Client: The target is a bacterial nuclear transport factor 2 family protein: MKRKQDQTHTKKKMKVIENYKMAIENSDENLLKEVFASQVRVEVPAGPSVDHPASTASYILSQVAKTAPGIRCDLTADAGNNWFFLCFEGELESQKLQAIDQVHLNNDGKIDHIIIYMRPIPVAQKFAEVIMQRLQPAR

The starting nanobody is: QVQLVESGGALVQPGGSLRLSCAASGFNSEVFEMRWYRQAPGKEREWVAGMEGDGKKPSYEDSVKGRFTISRDDARNTVYLQMNSLKPEDTAVYYCNVDFFLEYWGQGTQVTVSS

Predicted complex (target, then binder):
Amino acid sequence: MKRKQDQTHTKKKMKVIENYKMAIENSDENLLKEVFASQVRVEVPAGPSVDHPASTASYILSQVAKTAPGIRCDLTADAGNNWFFLCFEGELESQKLQAIDQVHLNNDGKIDHIIIYMRPIPVAQKFAEVIMQRLQPAR
Amino acid sequence: QVQLVESGGALVQPGGSLRLSCAASGFNSEVFEMRWYRQAPGKEREWVAGMEGDGKKPSYEDSVKGRFTISRDDARNTVYLQMNSLKPEDTAVYYCNVDFFLEYWGQGTQVTVSS
């Protein structure tokens, strides 16, 4: 039998992951901000990891989500050590794309690290073009 | 389409100066960290300088600190590398780079420092 405290922490973690899933599916920047730690390390398919304040990370991820409207998460896996995988499927310009968000929760149950994987390569390249064009300076 | 086009490379004598330009198109370079790399003959490509989008903080490889200055003109969507006190060891092809969902590189511009 799991201890009562362990079950409560598991429930809290799963709620945060479910909120992240819904925020991506709905392009909900405010919900992303609510589940993010004050600093979030973000790794995208190419390039180095970058630490962002929650406001910047939530903006970036909401724009990533808007680039594939209708994207849905069909599989979530608990990988242990506060790591989770969320597998998304969607379309960009009628071409199927698949993505995995590898997500870490810190000790406060907030997301502090996100790693994004995407396939197939031609669609990921098109996705990169569109998201690069979408991102604008804050104002 | 995302494109980076470098220019300004030339043959220059030791102690001279050059300004390289990286014209970006297809995205707003102000949002992203823009980087300069260089590759000398027979060597691996090495990082030279970077400028963060947020906060616009410059950073430099130790051997170029005090001699090279990265800057940007957001209205022209262009990043510059001002290179002063050039030395023969600065001879290389210089590349502009931005990484996000993909790695993007320009074609490079040749800088040659020789008597």

Consultant: All structures and binding effects here are model predictions, and experiments might show something different.

Client: Numbering sequentially along each chain, what does L102F in the nanobody's CDR3 do? Leu102 touches the target's Gln125 and Ala128.

Consultant: It is predicted to bind far better and becomes the incumbent. Phe102 keeps both contacts and adds the target's Ala46 and Ala124. These small alanines probably leave room for a broad ring.

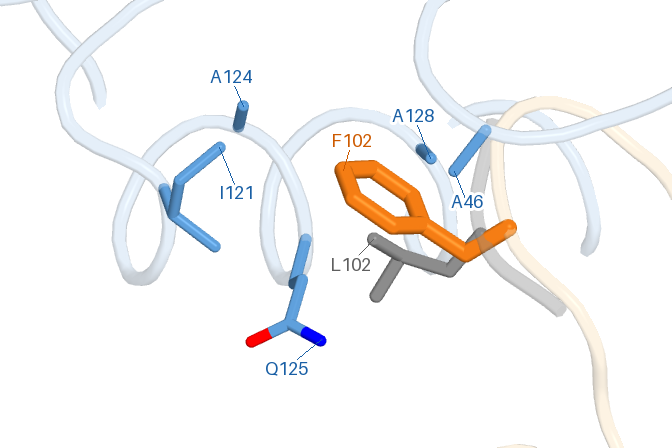
L102F beside target Ala46, Ala124, Gln125 and Ala128, with the old side chain gray, the new one orange and target residues blue. These views use one predicted model apiece and draw its polar contacts as dashes; only those that persist from model to model count as bonds in the text.

Client: What about Y104P? Tyr104, in CDR3, lies against the target's Glu129 and Met132.

Consultant: Predicted binding is greatly reduced, and no reliable pose emerges. Proline removes the aromatic ring and constrains the backbone, and either could be responsible.

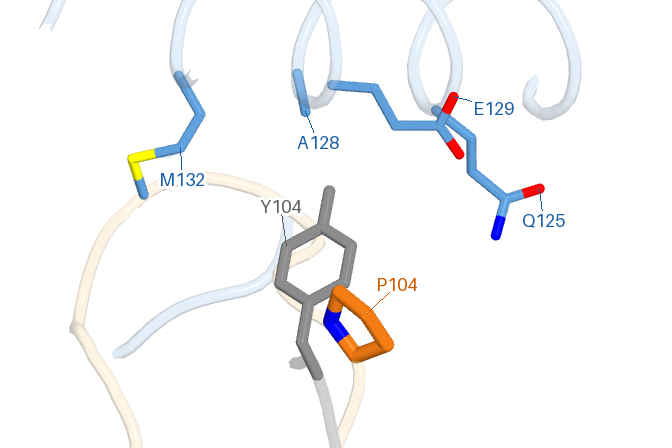
Y104P near target Gln125, Ala128, Glu129 and Met132.

Client: And V98M with E103L, both in CDR3? Val98 contacts the target's Met132, while Glu103 only grazes its Ala46.

Consultant: The pair comes out far behind in the prediction. Met98 still meets Met132, and Leu103 just brushes target residues Ala46, Gly47 and Pro48. The contacts don't explain the drop, and neither mutation can be blamed alone.

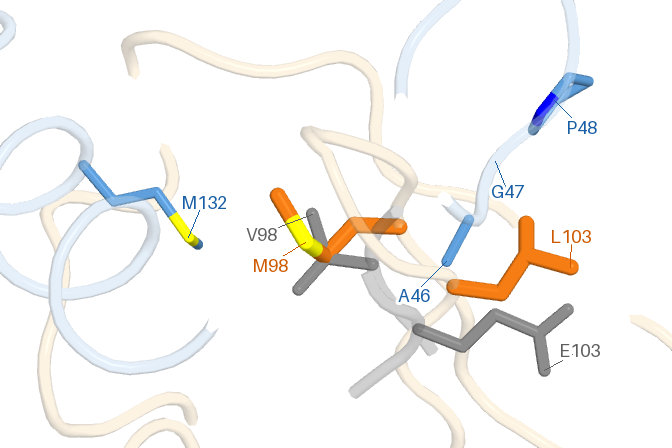
V98M and E103L with target Ala46, Gly47, Pro48 and Met132.

Client: How does V31F fare? Val31, in CDR1, rests on the target's Leu135, Gln136 and Pro137.

Consultant: It is predicted to bind worse. Phe31 keeps Leu135 but trades the other two for the target's Tyr59 and Ile60, while the nanobody's Phe100 loses Ile60 and Ala128. The ring may be too bulky for valine's place.

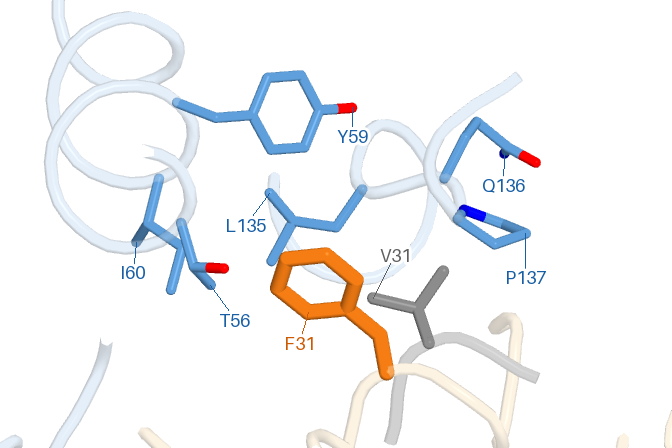
V31F among target Tyr59, Ile60, Leu135, Gln136 and Pro137.

Client: What if Y104N puts a small polar residue where tyrosine meets the target's Glu129 and Met132?

Consultant: This mutant falls far behind in the prediction, without a dependable pose. Since asparagine shares proline's outcome, loss of the ring's packing is the likely common cause.

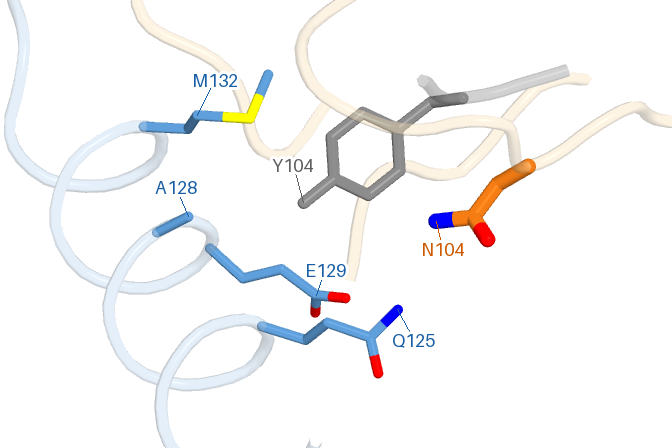
Y104N laid onto the incumbent's pose, near target Glu129 and Met132.

Client: And F27Y in CDR1, where Phe27 leans on the target's Met132?

Consultant: Predicted binding is sharply reduced, and the placement is uncertain. Tyrosine adds only a hydroxyl, so this spot may need a wholly nonpolar ring, whether for the contact or for the loop's shape.

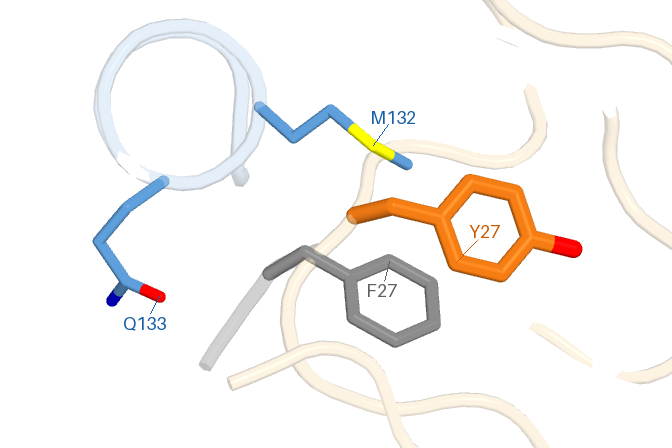
F27Y beside target Met132 and Gln133.

Client: Suppose F27P and Y104R come together. Both original rings touch the target's Met132, and Tyr104 also touches Glu129.

Consultant: The mutant is predicted to bind much worse, with no trustworthy pose. Arginine could in principle pair with Glu129, but removing both rings from Met132 plausibly outweighs that. Their separate costs are unknown.

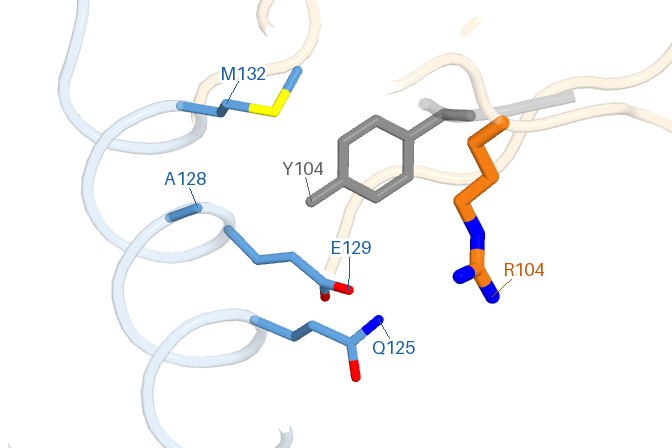
Y104R laid onto the incumbent's pose, near target Glu129 and Met132.

Client: What does F101L do? In CDR3, Phe101 contacts the target's Val44, Pro45, Ile116, Met118 and Ala128, and forms a backbone-to-backbone hydrogen bond with Ala46.

Consultant: It comes out ahead in the prediction and is the new incumbent. Leu101 gives up Ile116 and Met118, picks up the target's Phe127 and keeps the rest. The nanobody's Phe102 gains its own backbone bond to Ala46, suggesting that leucine lets the loop settle more snugly.

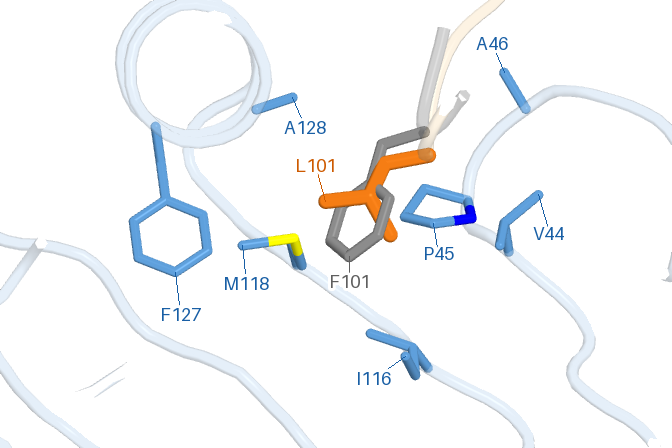
F101L amid target Val44, Pro45, Ala46, Ile116, Met118, Phe127 and Ala128.

Client: And F102Q? Besides that bond, Phe102 now touches the target's Pro45, Ile121, Ala124, Gln125 and Ala128.

Consultant: Predicted binding is heavily reduced, and no convincing pose remains. This mostly nonpolar patch seems to reward a large hydrophobic face, which leucine supplies partly and glutamine poorly.

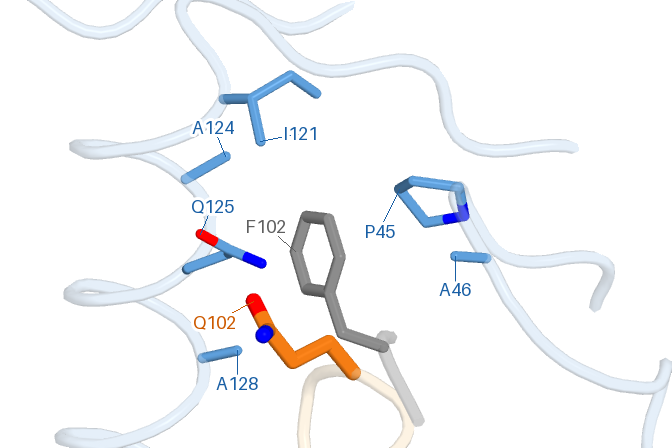
F102Q laid onto the incumbent's pose, by target Pro45, Ile121, Ala124, Gln125 and Ala128.

Client: How about F32Y in CDR1 with F100I in CDR3? Both phenylalanines contact the target's Met132 and Leu135, and Phe100 also reaches Ile60, Ala128 and Ile131.

Consultant: Together they land far behind in the prediction, lacking a reliable pose. A hydroxyl at 32 may suit this greasy surface poorly, or isoleucine may underfill position 100; the pair doesn't tell us which.

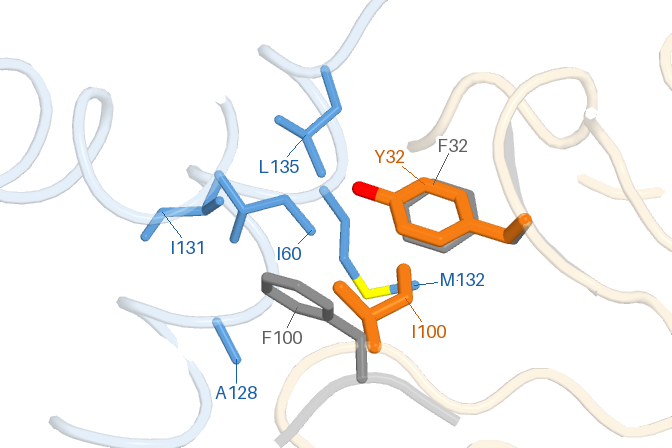
F32Y and F100I laid onto the incumbent's pose, with target Ile60, Ala128, Ile131, Met132 and Leu135.

Client: What of L101I? Leu101 sits against the target's Val44, Pro45, Phe127 and Ala128, with its backbone bonded to Ala46.

Consultant: It is predicted to bind worse. Ile101 keeps its bond but loses Val44 and Phe127, and the nanobody's Phe102 loses Pro45 and its own bond to Ala46. Shape probably matters here: isoleucine is leucine's size but branches closer to the backbone.

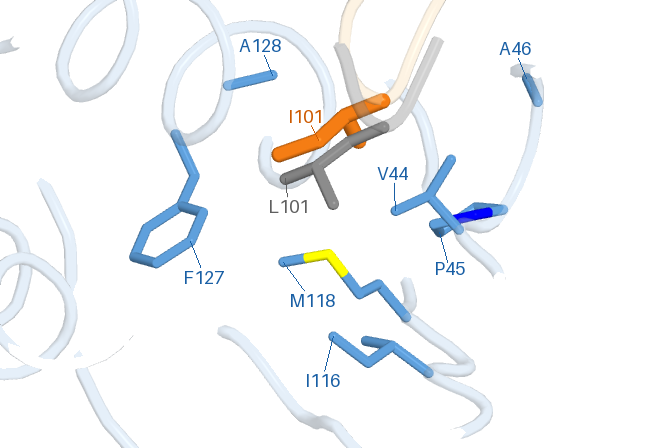
L101I with target Val44, Pro45, Ala46, Phe127 and Ala128.

Client: And E30H combined with Y104N? Glu30, in CDR1, touches the target's Pro137, and Tyr104 still covers Glu129 and Met132.

Consultant: Predicted binding is much reduced, leaving the pose unsettled. Y104N alone does the same to the earlier incumbent, so it could account for this, and histidine's effect stays unknown.

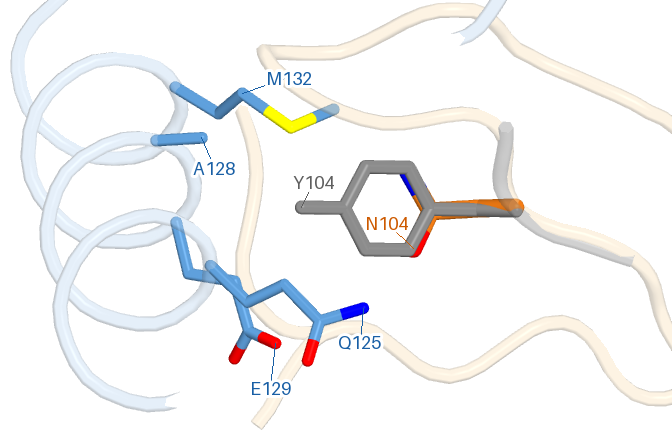
Y104N laid onto the incumbent's pose, beside target Gln125, Glu129 and Met132.

Client: What happens with V31Y, replacing the valine that lies on the target's Leu135, Gln136 and Pro137?

Consultant: It comes out far behind in the prediction. Tyr31 leaves all three for the target's Tyr59. The nanobody's Val2 loses its hydrogen bond to Glu129, Val98 loses Met132, and Phe100 loses Leu135. As with phenylalanine, a large ring here seems to disturb the wider interface.

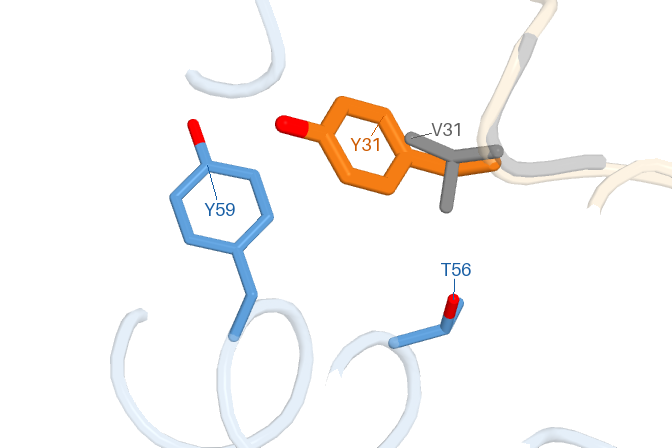
V31Y near target Thr56 and Tyr59, with the old binder laid onto the new pose.

Client: Does F27Y behave differently now that the incumbent carries Leu101? Phe27 still contacts the target's Met132.

Consultant: Again it is predicted to bind far worse, with no firm pose. The hydroxyl appears unwelcome in both backgrounds.

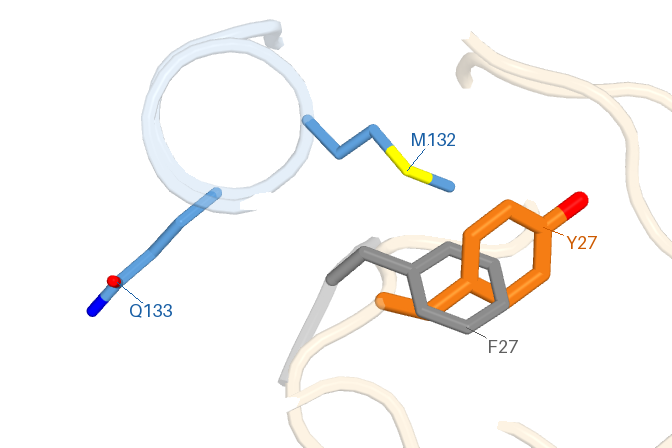
F27Y laid onto the incumbent's pose, by target Met132 and Gln133.

Client: And D54E with D99S? Asp54, in CDR2, has no steady target contact, and Asp99, in CDR3, touches the target's Pro48.

Consultant: Predicted binding is improved, so both are kept. Glu54 meets the target's Pro137 and hydrogen-bonds to the backbone of Ala138, while Ser99 only skims Pro48. The nanobody's Tyr104 also gains a hydrogen bond to the backbone of target Gln125. Glutamate's extra reach may help, but neither mutation is isolated.

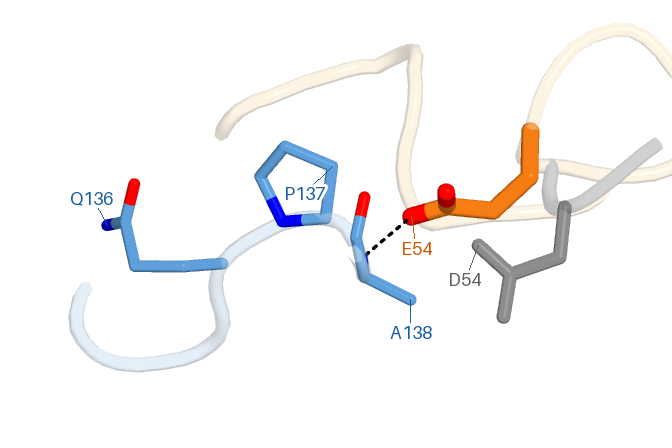
D54E near target Gln136, Pro137 and Ala138.

Client: Which design is best overall?

Consultant: That mutant, carrying D54E, D99S, F101L and L102F, which is predicted to bind far better than the start: QVQLVESGGALVQPGGSLRLSCAASGFNSEVFEMRWYRQAPGKEREWVAGMEGEGKKPSYEDSVKGRFTISRDDARNTVYLQMNSLKPEDTAVYYCNVSFLFEYWGQGTQVTVSS

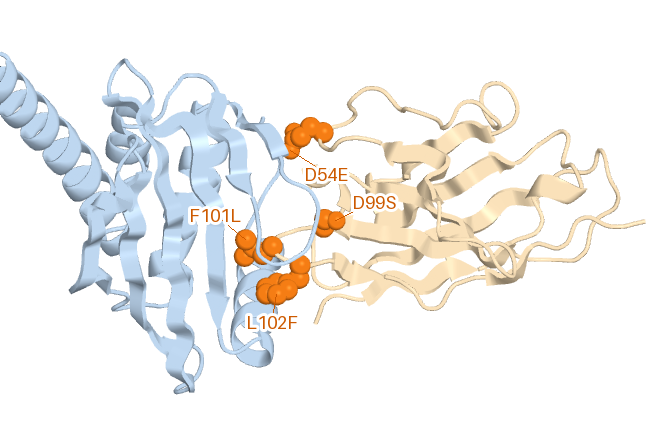
The final complex, with the target pale blue, the nanobody pale orange and the changed side chains as orange spheres.

Client: So what does this target want from a binder?

Consultant: The predictions favor hydrophobic cover along the target's helix around Ala128 and Met132, plus backbone hydrogen bonds to its loop at Ala46. CDR3 supplies much of this, with Phe100 against Ile131, Met132 and Leu135, leucine at 101, phenylalanine at 102 and tyrosine at 104. In CDR1, Phe27 and Phe32 add to the cover on Met132, and compact Val31 suits the stretch from Leu135 to Pro137. At the rim, the favored pairing is Glu54, reaching the target's Ala138, with Ser99.

The predictions argue against rings at the nanobody's position 31, tyrosine at 27, isoleucine at 101, glutamine at 102, and proline or asparagine at 104. Keeping Phe32, Val98, Phe100 and Glu103 also looks prudent, though the evidence there comes only from paired mutations.